Nanobody variants against UPF0102 protein DCY97_11810

The target was UPF0102 protein DCY97_11810 from Bacteroidota: MSEHNETGKIGEEVAREFLIKKGYRILDVNWRYNFKEIDIVAQQNNTMVFVEVKTRATLAFELPQEAVTLKKMRHLVYAADAYLTQKHLDLNSRFDIVTVLAAEPFRVLEHLEDAFRPNELL

Starting nanobody, numbered sequentially along the chain: EVQLVESGGGLVQAGGSLRLSCAASGFTFSTSLLGWYRQAPGKQRVVVASIDLDGGYAYPDSVKGRFTISRDNAKNTVYLQMNSLKPEDTAVYYCAKAFDYLLRAYHWGQGTQVTVSS

Structure prediction before any mutation:
Amino acid sequence: MSEHNETGKIGEEVAREFLIKKGYRILDVNWRYNFKEIDIVAQQNNTMVFVEVKTRATLAFELPQEAVTLKKMRHLVYAADAYLTQKHLDLNSRFDIVTVLAAEPFRVLEHLEDAFRPNELL
Amino acid sequence: EVQLVESGGGLVQAGGSLRLSCAASGFTFSTSLLGWYRQAPGKQRVVVASIDLDGGYAYPDSVKGRFTISRDNAKNTVYLQMNSLKPEDTAVYYCAKAFDYLLRAYHWGQGTQVTVSS
Repeated sequence: MSEHNETGKIGEEVAREFLIKKGYRILDVNWRYNFKEIDIVAQQNNTMVFVEVKTRATLAFELPQEAVTLKKMRHLVYAADAYLTQKHLDLNSRFDIVTVLAAEPFRVLEHLEDAFRPNELL
Repeated sequence: EVQLVESGGGLVQAGGSLRLSCAASGFTFSTSLLGWYRQAPGKQRVVVASIDLDGGYAYPDSVKGRFTISRDNAKNTVYLQMNSLKPEDTAVYYCAKAFDYLLRAYHWGQGTQVTVSS
């Protein structure tokens, strides 16, 4: 496994544990539909929370190293819709971004709740 | 709407100290990555301090040991304590919230001028 893939796996694990400590229930990880992926599917109370995990390799604070693009946001919305449909869930949903430092010690740098809404991507 | 309002800048002699404040609103402050950036005339805006949601921090070597970032989540305020100031620290200082993916830009305050005289 490449060093980049291992770092991404660690980052997703760190994000998952962070959400668990915040009281989220983790329903799925790395859920895929039609070549689109949801990093973490979680639930907070009666709200479905679809989480994109991004990493930063250093503390050089100019731009996020793994920025979430409009294309990726649209893919996440597409996959989330499929998740709700396949699981027969009629719950409010939210899209979050969790940013992890990909250098020892790995830690969450921020959690952007409700980072974007589907209608804001059209 | 996201708002960041810096204060505390001014004119100071070399070797002096200043404390900058940034009042924030319009977003979940307590879980946000926040930073202080500066821009000297004719130069690009560069980071001088960052602070994560748990209070972890980082500084570039140019200010390490002299600048201290802190946050008060109860007041939605981030601070920059600047000690042992040098003329090369002269710049407009900006408070910043992490990248906004919808605007494809960082949220910035209006900036506060810091001028360090010899």

All structures, and all judgments of whether binding improved, weakened or held, were computed rather than measured.

The first design swapped binder Tyr101 to Asn in CDR3, which seemed to hurt predicted binding. The tyrosine had rested against target Lys54, Ala67, Val68, Met73, Ile97 and Leu112, whereas the variant could not be placed reliably. A small polar amide probably could not cover this mostly hydrophobic patch. The starting design remained the running best.

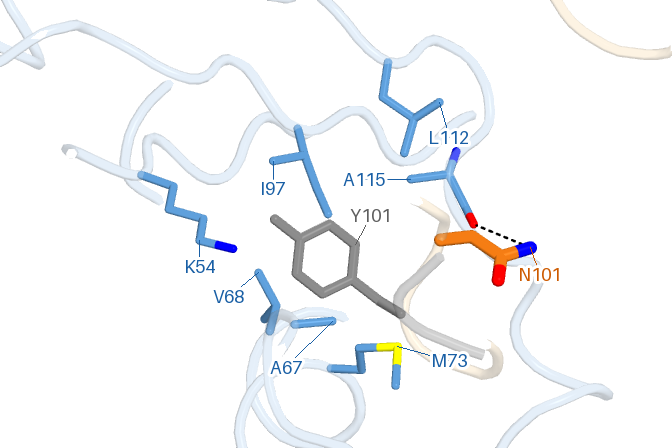
Binder Tyr101 (gray) to Asn (orange), with target residues in blue, including Lys54, Val68, Met73, Ile97 and Leu112. Dashes in these pictures mark polar contacts in a single prediction; the discussion ignores those that don't recur across predictions.

Judged against the running best, Tyr101 to Asp with Arg104 to Met conferred diminished predicted binding. No dependable pose emerged. Binder Arg104 had only grazed target Thr69 and Leu70, so putting a charge in the tyrosine's hydrophobic site was the likelier cause, although the two swaps were not separated.

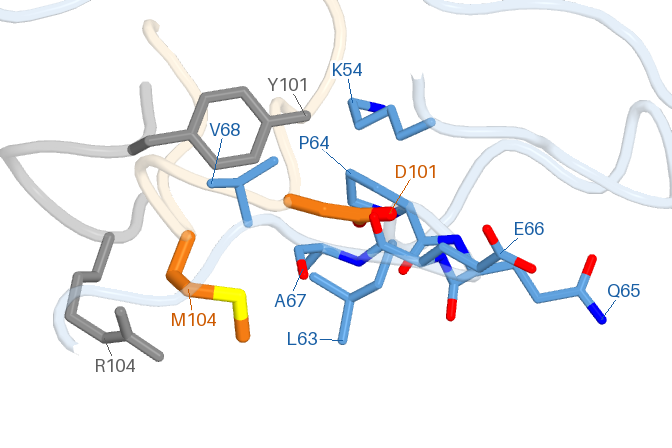
Tyr101 to Asp and Arg104 to Met, laid onto the earlier pose, with target Lys54 and Leu63 through Val68.

With Tyr106 to Ser in CDR3, the binder's modelled affinity fell. The tyrosine had lain against target Glu62 and Leu63 and hydrogen bonded to the Glu62 backbone. Serine retained a hydroxyl but presumably lacked the reach and surface of the ring; its own contacts were uncertain.

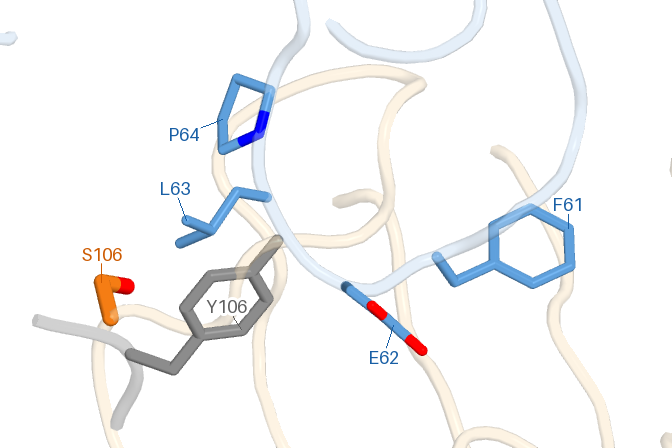
Tyr106 to Ser, laid onto the earlier pose, with target Phe61, Glu62, Leu63 and Pro64.

The Asp52 to Phe swap in CDR2 appeared to weaken computed binding. The aspartate had formed a salt bridge with target Arg107 and touched Leu109. The variant had no trustworthy placement, but a bulky neutral ring cannot pair with a charge that way, which may explain the loss.

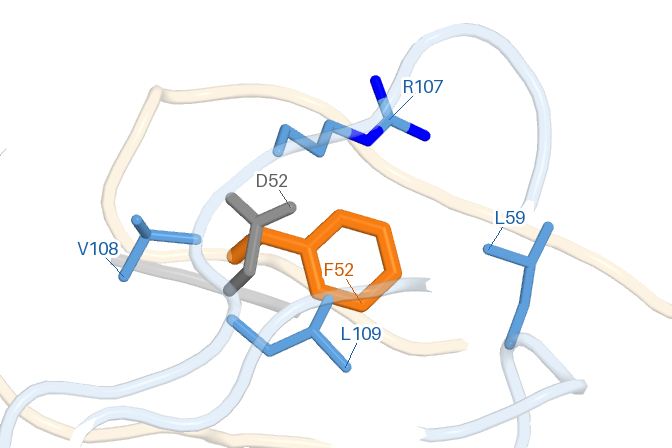
Asp52 to Phe, with target Leu59, Arg107, Val108 and Leu109.

Compared with the running best, Ala58 to Glu in CDR2 conferred improved predicted binding. Alanine had touched only target Leu59. Glutamate kept that contact, reached Thr58 and hydrogen bonded to the Leu59 backbone, suggesting that a longer side chain with an acceptor suited this target loop. This design became the running best.

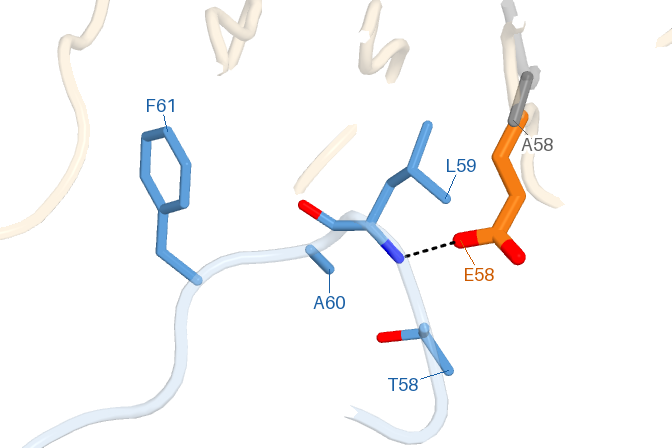
Ala58 to Glu, with target Thr58, Leu59, Ala60 and Phe61.

With Ala98 to Arg in CDR3, predicted affinity fell sharply. The alanine's methyl group had sat against target Phe61, and the arginine variant found no convincing position on the target. There was probably too little room beside that ring for a long, charged side chain.

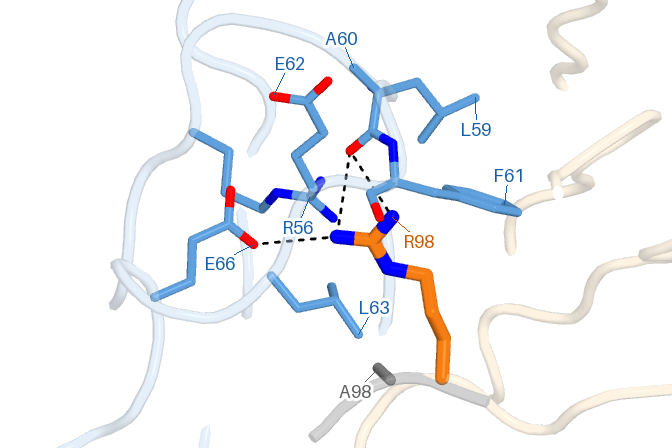
Ala98 to Arg, with target residues including Arg56, Phe61 and Glu62.

The Tyr101 to Gly swap seemed to hurt modelled binding. In the running best, the tyrosine hydrogen bonded to target Lys54 and nestled among Thr69, Met73, Ile97 and Leu112. Glycine made no lasting contact. As with the earlier replacements here, the loss of the ring's broad surface was a plausible cause.

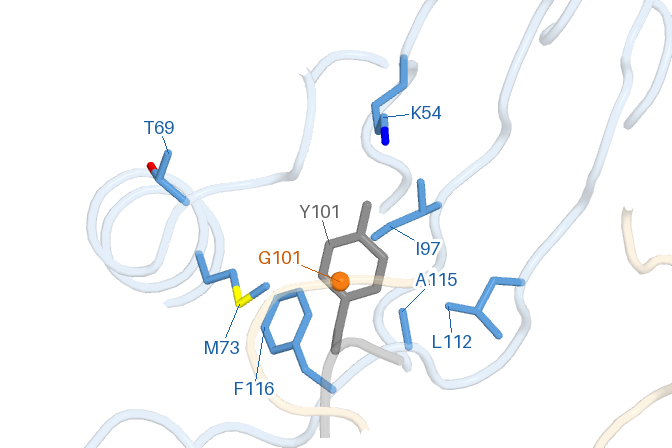
Tyr101 to Gly, with target residues including Lys54, Thr69, Met73, Ile97 and Leu112.

Against the running best, Leu53 to Ile with Arg104 to Ser gave weaker predicted binding. Isoleucine kept the backbone hydrogen bond to target Leu109 and the contacts with Phe18, Val108 and Leu109, but lost Glu110. Binder residue 104 went from resting on target Leu70 to just brushing Ala67, and binder Tyr101 lost its hydrogen bond to target Lys54. Either swap could have been responsible.

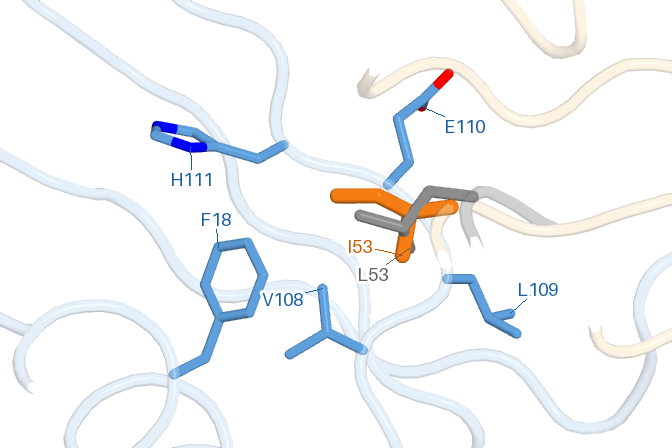
Leu53 to Ile, with target Phe18 and Val108 through His111.

With Thr31 to Asn in CDR1 and Phe99 to Tyr in CDR3, computed affinity rose. Asn31 kept the packing and the backbone-to-backbone hydrogen bond with target His111, trading threonine's additional bond there for one to target Lys22. Tyr99 settled against target Ala67, whereas phenylalanine had only skimmed target Leu112. Neither swap could be credited alone, and both were carried into the running best.

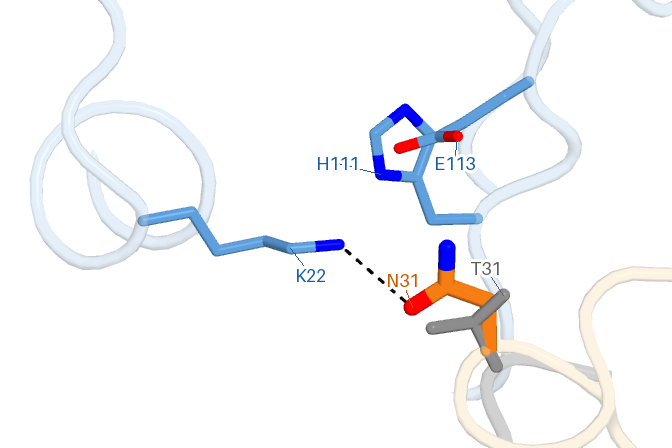
Thr31 to Asn, with target Lys22, His111 and Glu113.

The Asp54 to Glu swap in CDR2 seemed to do nothing to predicted binding. Aspartate had no consistent contact, and the longer glutamate only just reached target Arg107 and Val108. The position appeared peripheral, and the swap was not kept.

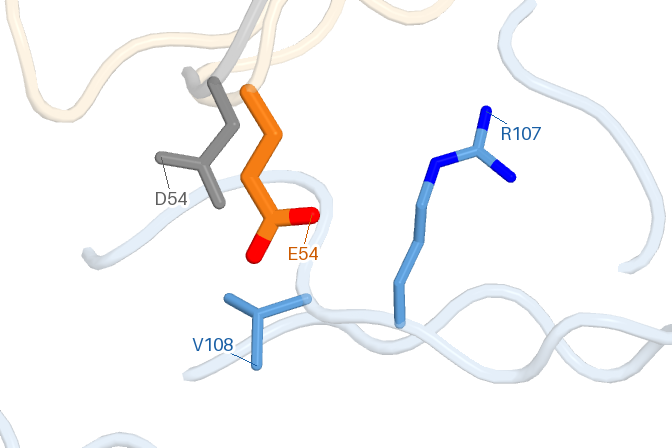
Asp54 to Glu, with target Arg107 and Val108.

Judged against the running best, Ala96 to Leu in CDR3 conferred no clear change in modelled binding. Both side chains touched target Phe61. Binder Ser50, Glu58 and Tyr101 gained hydrogen bonds to the target backbone, while binder Leu33 and Tyr106 lost contact with target Leu59 and Leu63, respectively. These shifts may have cancelled out. Alanine stayed.

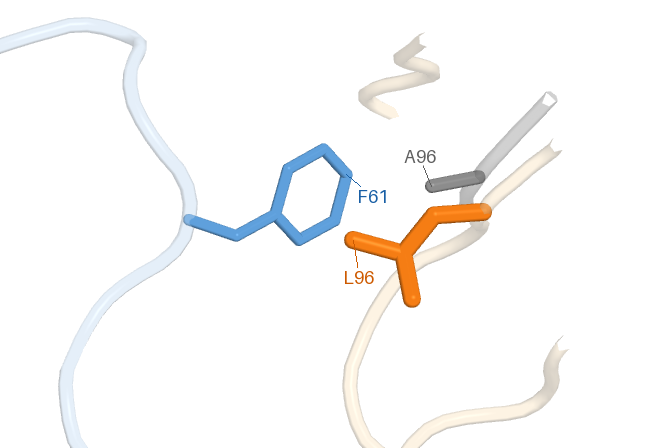
Ala96 to Leu, with target Phe61.

With Leu102 to Arg in CDR3, the binder's predicted affinity rose. Leucine had leaned on target Phe116 and Glu120. Arginine formed salt bridges with target Asp114 and Glu120 and a hydrogen bond to the Asp114 backbone, apparently outweighing its contact with the positively charged target Arg117. Binder Tyr101 also gained a hydrogen bond to the target Val68 backbone and contact with Met73. This design became the running best.

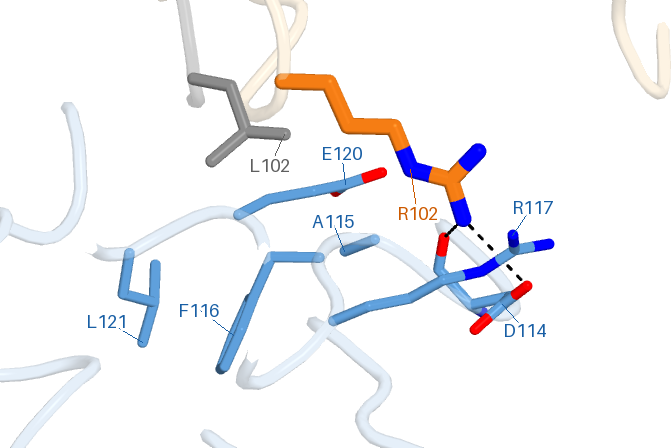
Leu102 to Arg, with target residues including Asp114, Phe116, Arg117 and Glu120.

The Glu58 to His swap appeared to hurt computed binding. Histidine lay against target Leu59 and Ala60 but lacked glutamate's contact with Thr58 and its bond to the Leu59 backbone. Binder Ser50 picked up a bond to that backbone, while binder Leu33 and Val47 lost contacts with the same loop. As with alanine, the missing glutamate contacts probably mattered.

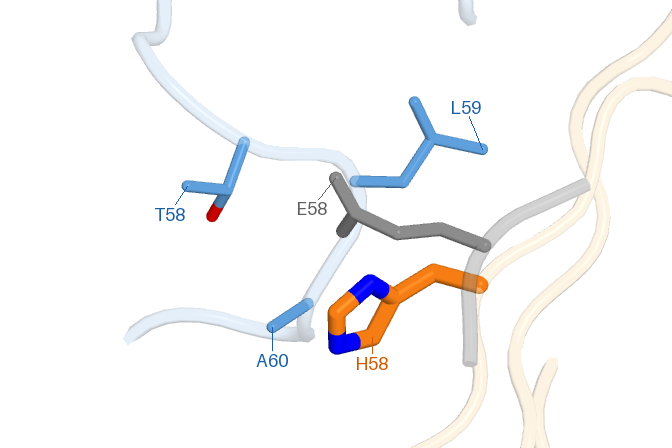
Glu58 to His, with target Thr58, Leu59 and Ala60.

Relative to the running best, Leu33 to Arg in CDR1 with Arg102 to Lys left predicted binding about the same. Arg33 retained leucine's contacts with target Leu59, Phe61 and Glu110, and added salt bridges to Glu62 and Glu110 and bonds to the Leu59 and Ala60 backbones, but approached the like charge of target Arg56. Lys102 kept the salt bridge to target Asp114 and lost the one to Glu120. Gains and costs may have balanced, and neither swap was kept.

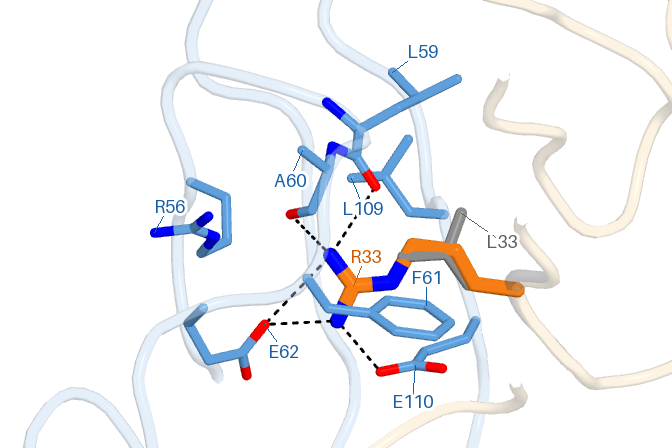
Leu33 to Arg, with target residues including Arg56, Leu59, Phe61, Glu62 and Glu110.

With Leu53 to Ala, modelled affinity fell steeply. The backbone hydrogen bond with target Leu109 survived, but the packing against target Phe18, Val108, Leu109 and Glu110 disappeared. Backbone pairing with this strand was apparently not enough without a hydrophobic side chain to fill the space beside it.

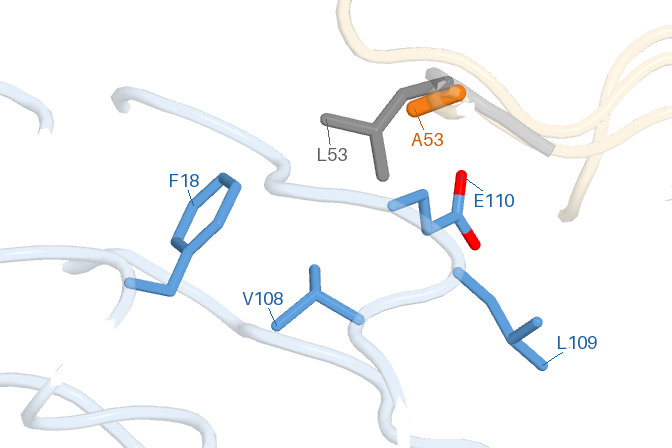
Leu53 to Ala, with target Phe18, Val108, Leu109 and Glu110.

The Ala96 to Trp swap seemed to impair predicted binding. Tryptophan met target Ala60 instead of Phe61, and binder Leu33 and Tyr37 lost their hold on Phe61, including the tyrosine's hydrogen bond to its backbone. New contacts from binder Val47, Ser50 and Tyr106 did not compensate. Since leucine had been tolerated, the indole was probably too large.

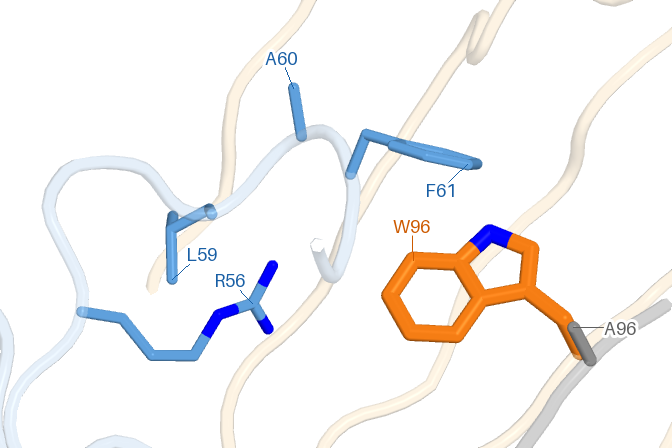
Ala96 to Trp, with target Arg56, Leu59, Ala60 and Phe61.

Judged against the running best, which now carried Arg102, Asp54 to Glu again conferred no appreciable change in computed binding. Aspartate had no stable partner, and glutamate made only a glancing contact with target Arg107, without a salt bridge. Aspartate stayed.

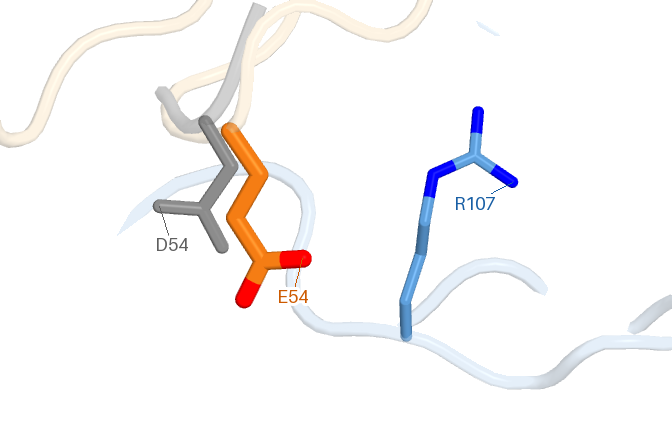
Asp54 to Glu, with target Arg107.

With Ser50 to Phe and Glu58 to His, both in CDR2, predicted affinity dropped a long way. Both original residues had touched target Leu59, and glutamate had also bonded to its backbone and reached Thr58. The variant could not be positioned with confidence. Histidine alone had cost less, suggesting that the bulk of phenylalanine added to the damage.

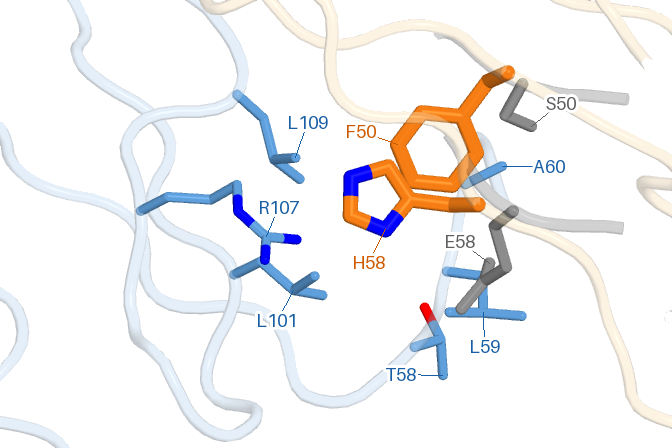
Ser50 to Phe and Glu58 to His, with target residues including Thr58, Leu59, Ala60 and Leu109.

The Asn31 to Arg swap seemed to hurt modelled binding. Arginine kept the backbone pairing with target His111, added another hydrogen bond to it and formed a salt bridge with target Glu113, but lost the bond to target Lys22. A positive charge near that lysine may have been unfavorable, though the contacts alone did not explain the result.

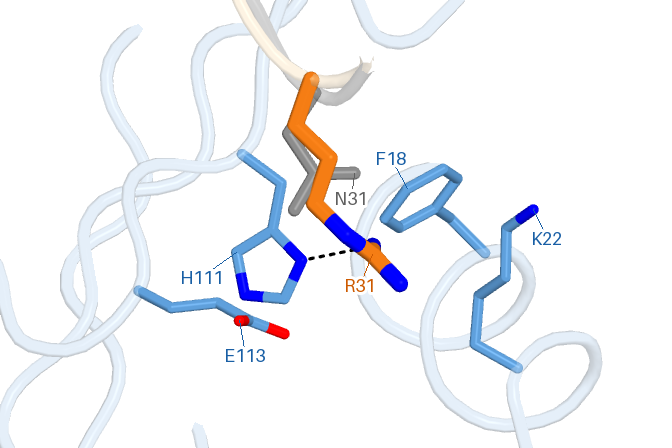
Asn31 to Arg, with target Phe18, Lys22, His111 and Glu113.

The best design overall carried Thr31 to Asn, Ala58 to Glu, Phe99 to Tyr and Leu102 to Arg. Its predicted binding was far better than that of the starting design, and its interface was modelled with moderate confidence.

Its sequence was: EVQLVESGGGLVQAGGSLRLSCAASGFTFSNSLLGWYRQAPGKQRVVVASIDLDGGYEYPDSVKGRFTISRDNAKNTVYLQMNSLKPEDTAVYYCAKAYDYRLRAYHWGQGTQVTVSS

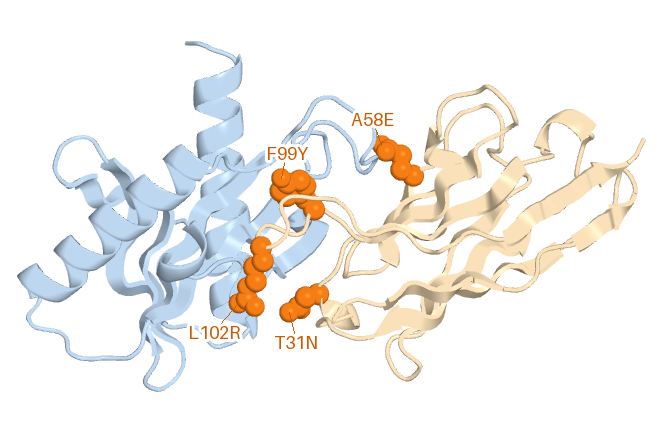
The final complex, with the target pale blue, the binder pale orange and the side chains that differ from the start as orange spheres.

The predictions favored a binder with two hydrophobic anchors: Tyr101 on the target patch around Val68, Met73, Ile97 and Leu112, and Leu53 against target Phe18 and the Val108 to Glu110 strand. Around them, they favored polar side chains with specific partners: Asp52 for target Arg107, Glu58 for the target Leu59 backbone, and Arg102 for target Asp114 and Glu120. Binder Asn31 and Tyr99 were favored as a pair. In the best design, target Phe61 was surrounded by binder Leu33, Tyr37, Ala96, Ala98 and Tyr106, with alanine preferred to arginine at 98 and either alanine or leucine acceptable at 96.

The predictions argued against shrinking binder residues 53, 101 or 106, replacing the acids at 52 or 58 with rings, or placing arginine at 31. They also disfavored crowding the target's Leu59 to Phe61 loop with tryptophan at binder position 96, arginine at 98 or, probably, phenylalanine at 50.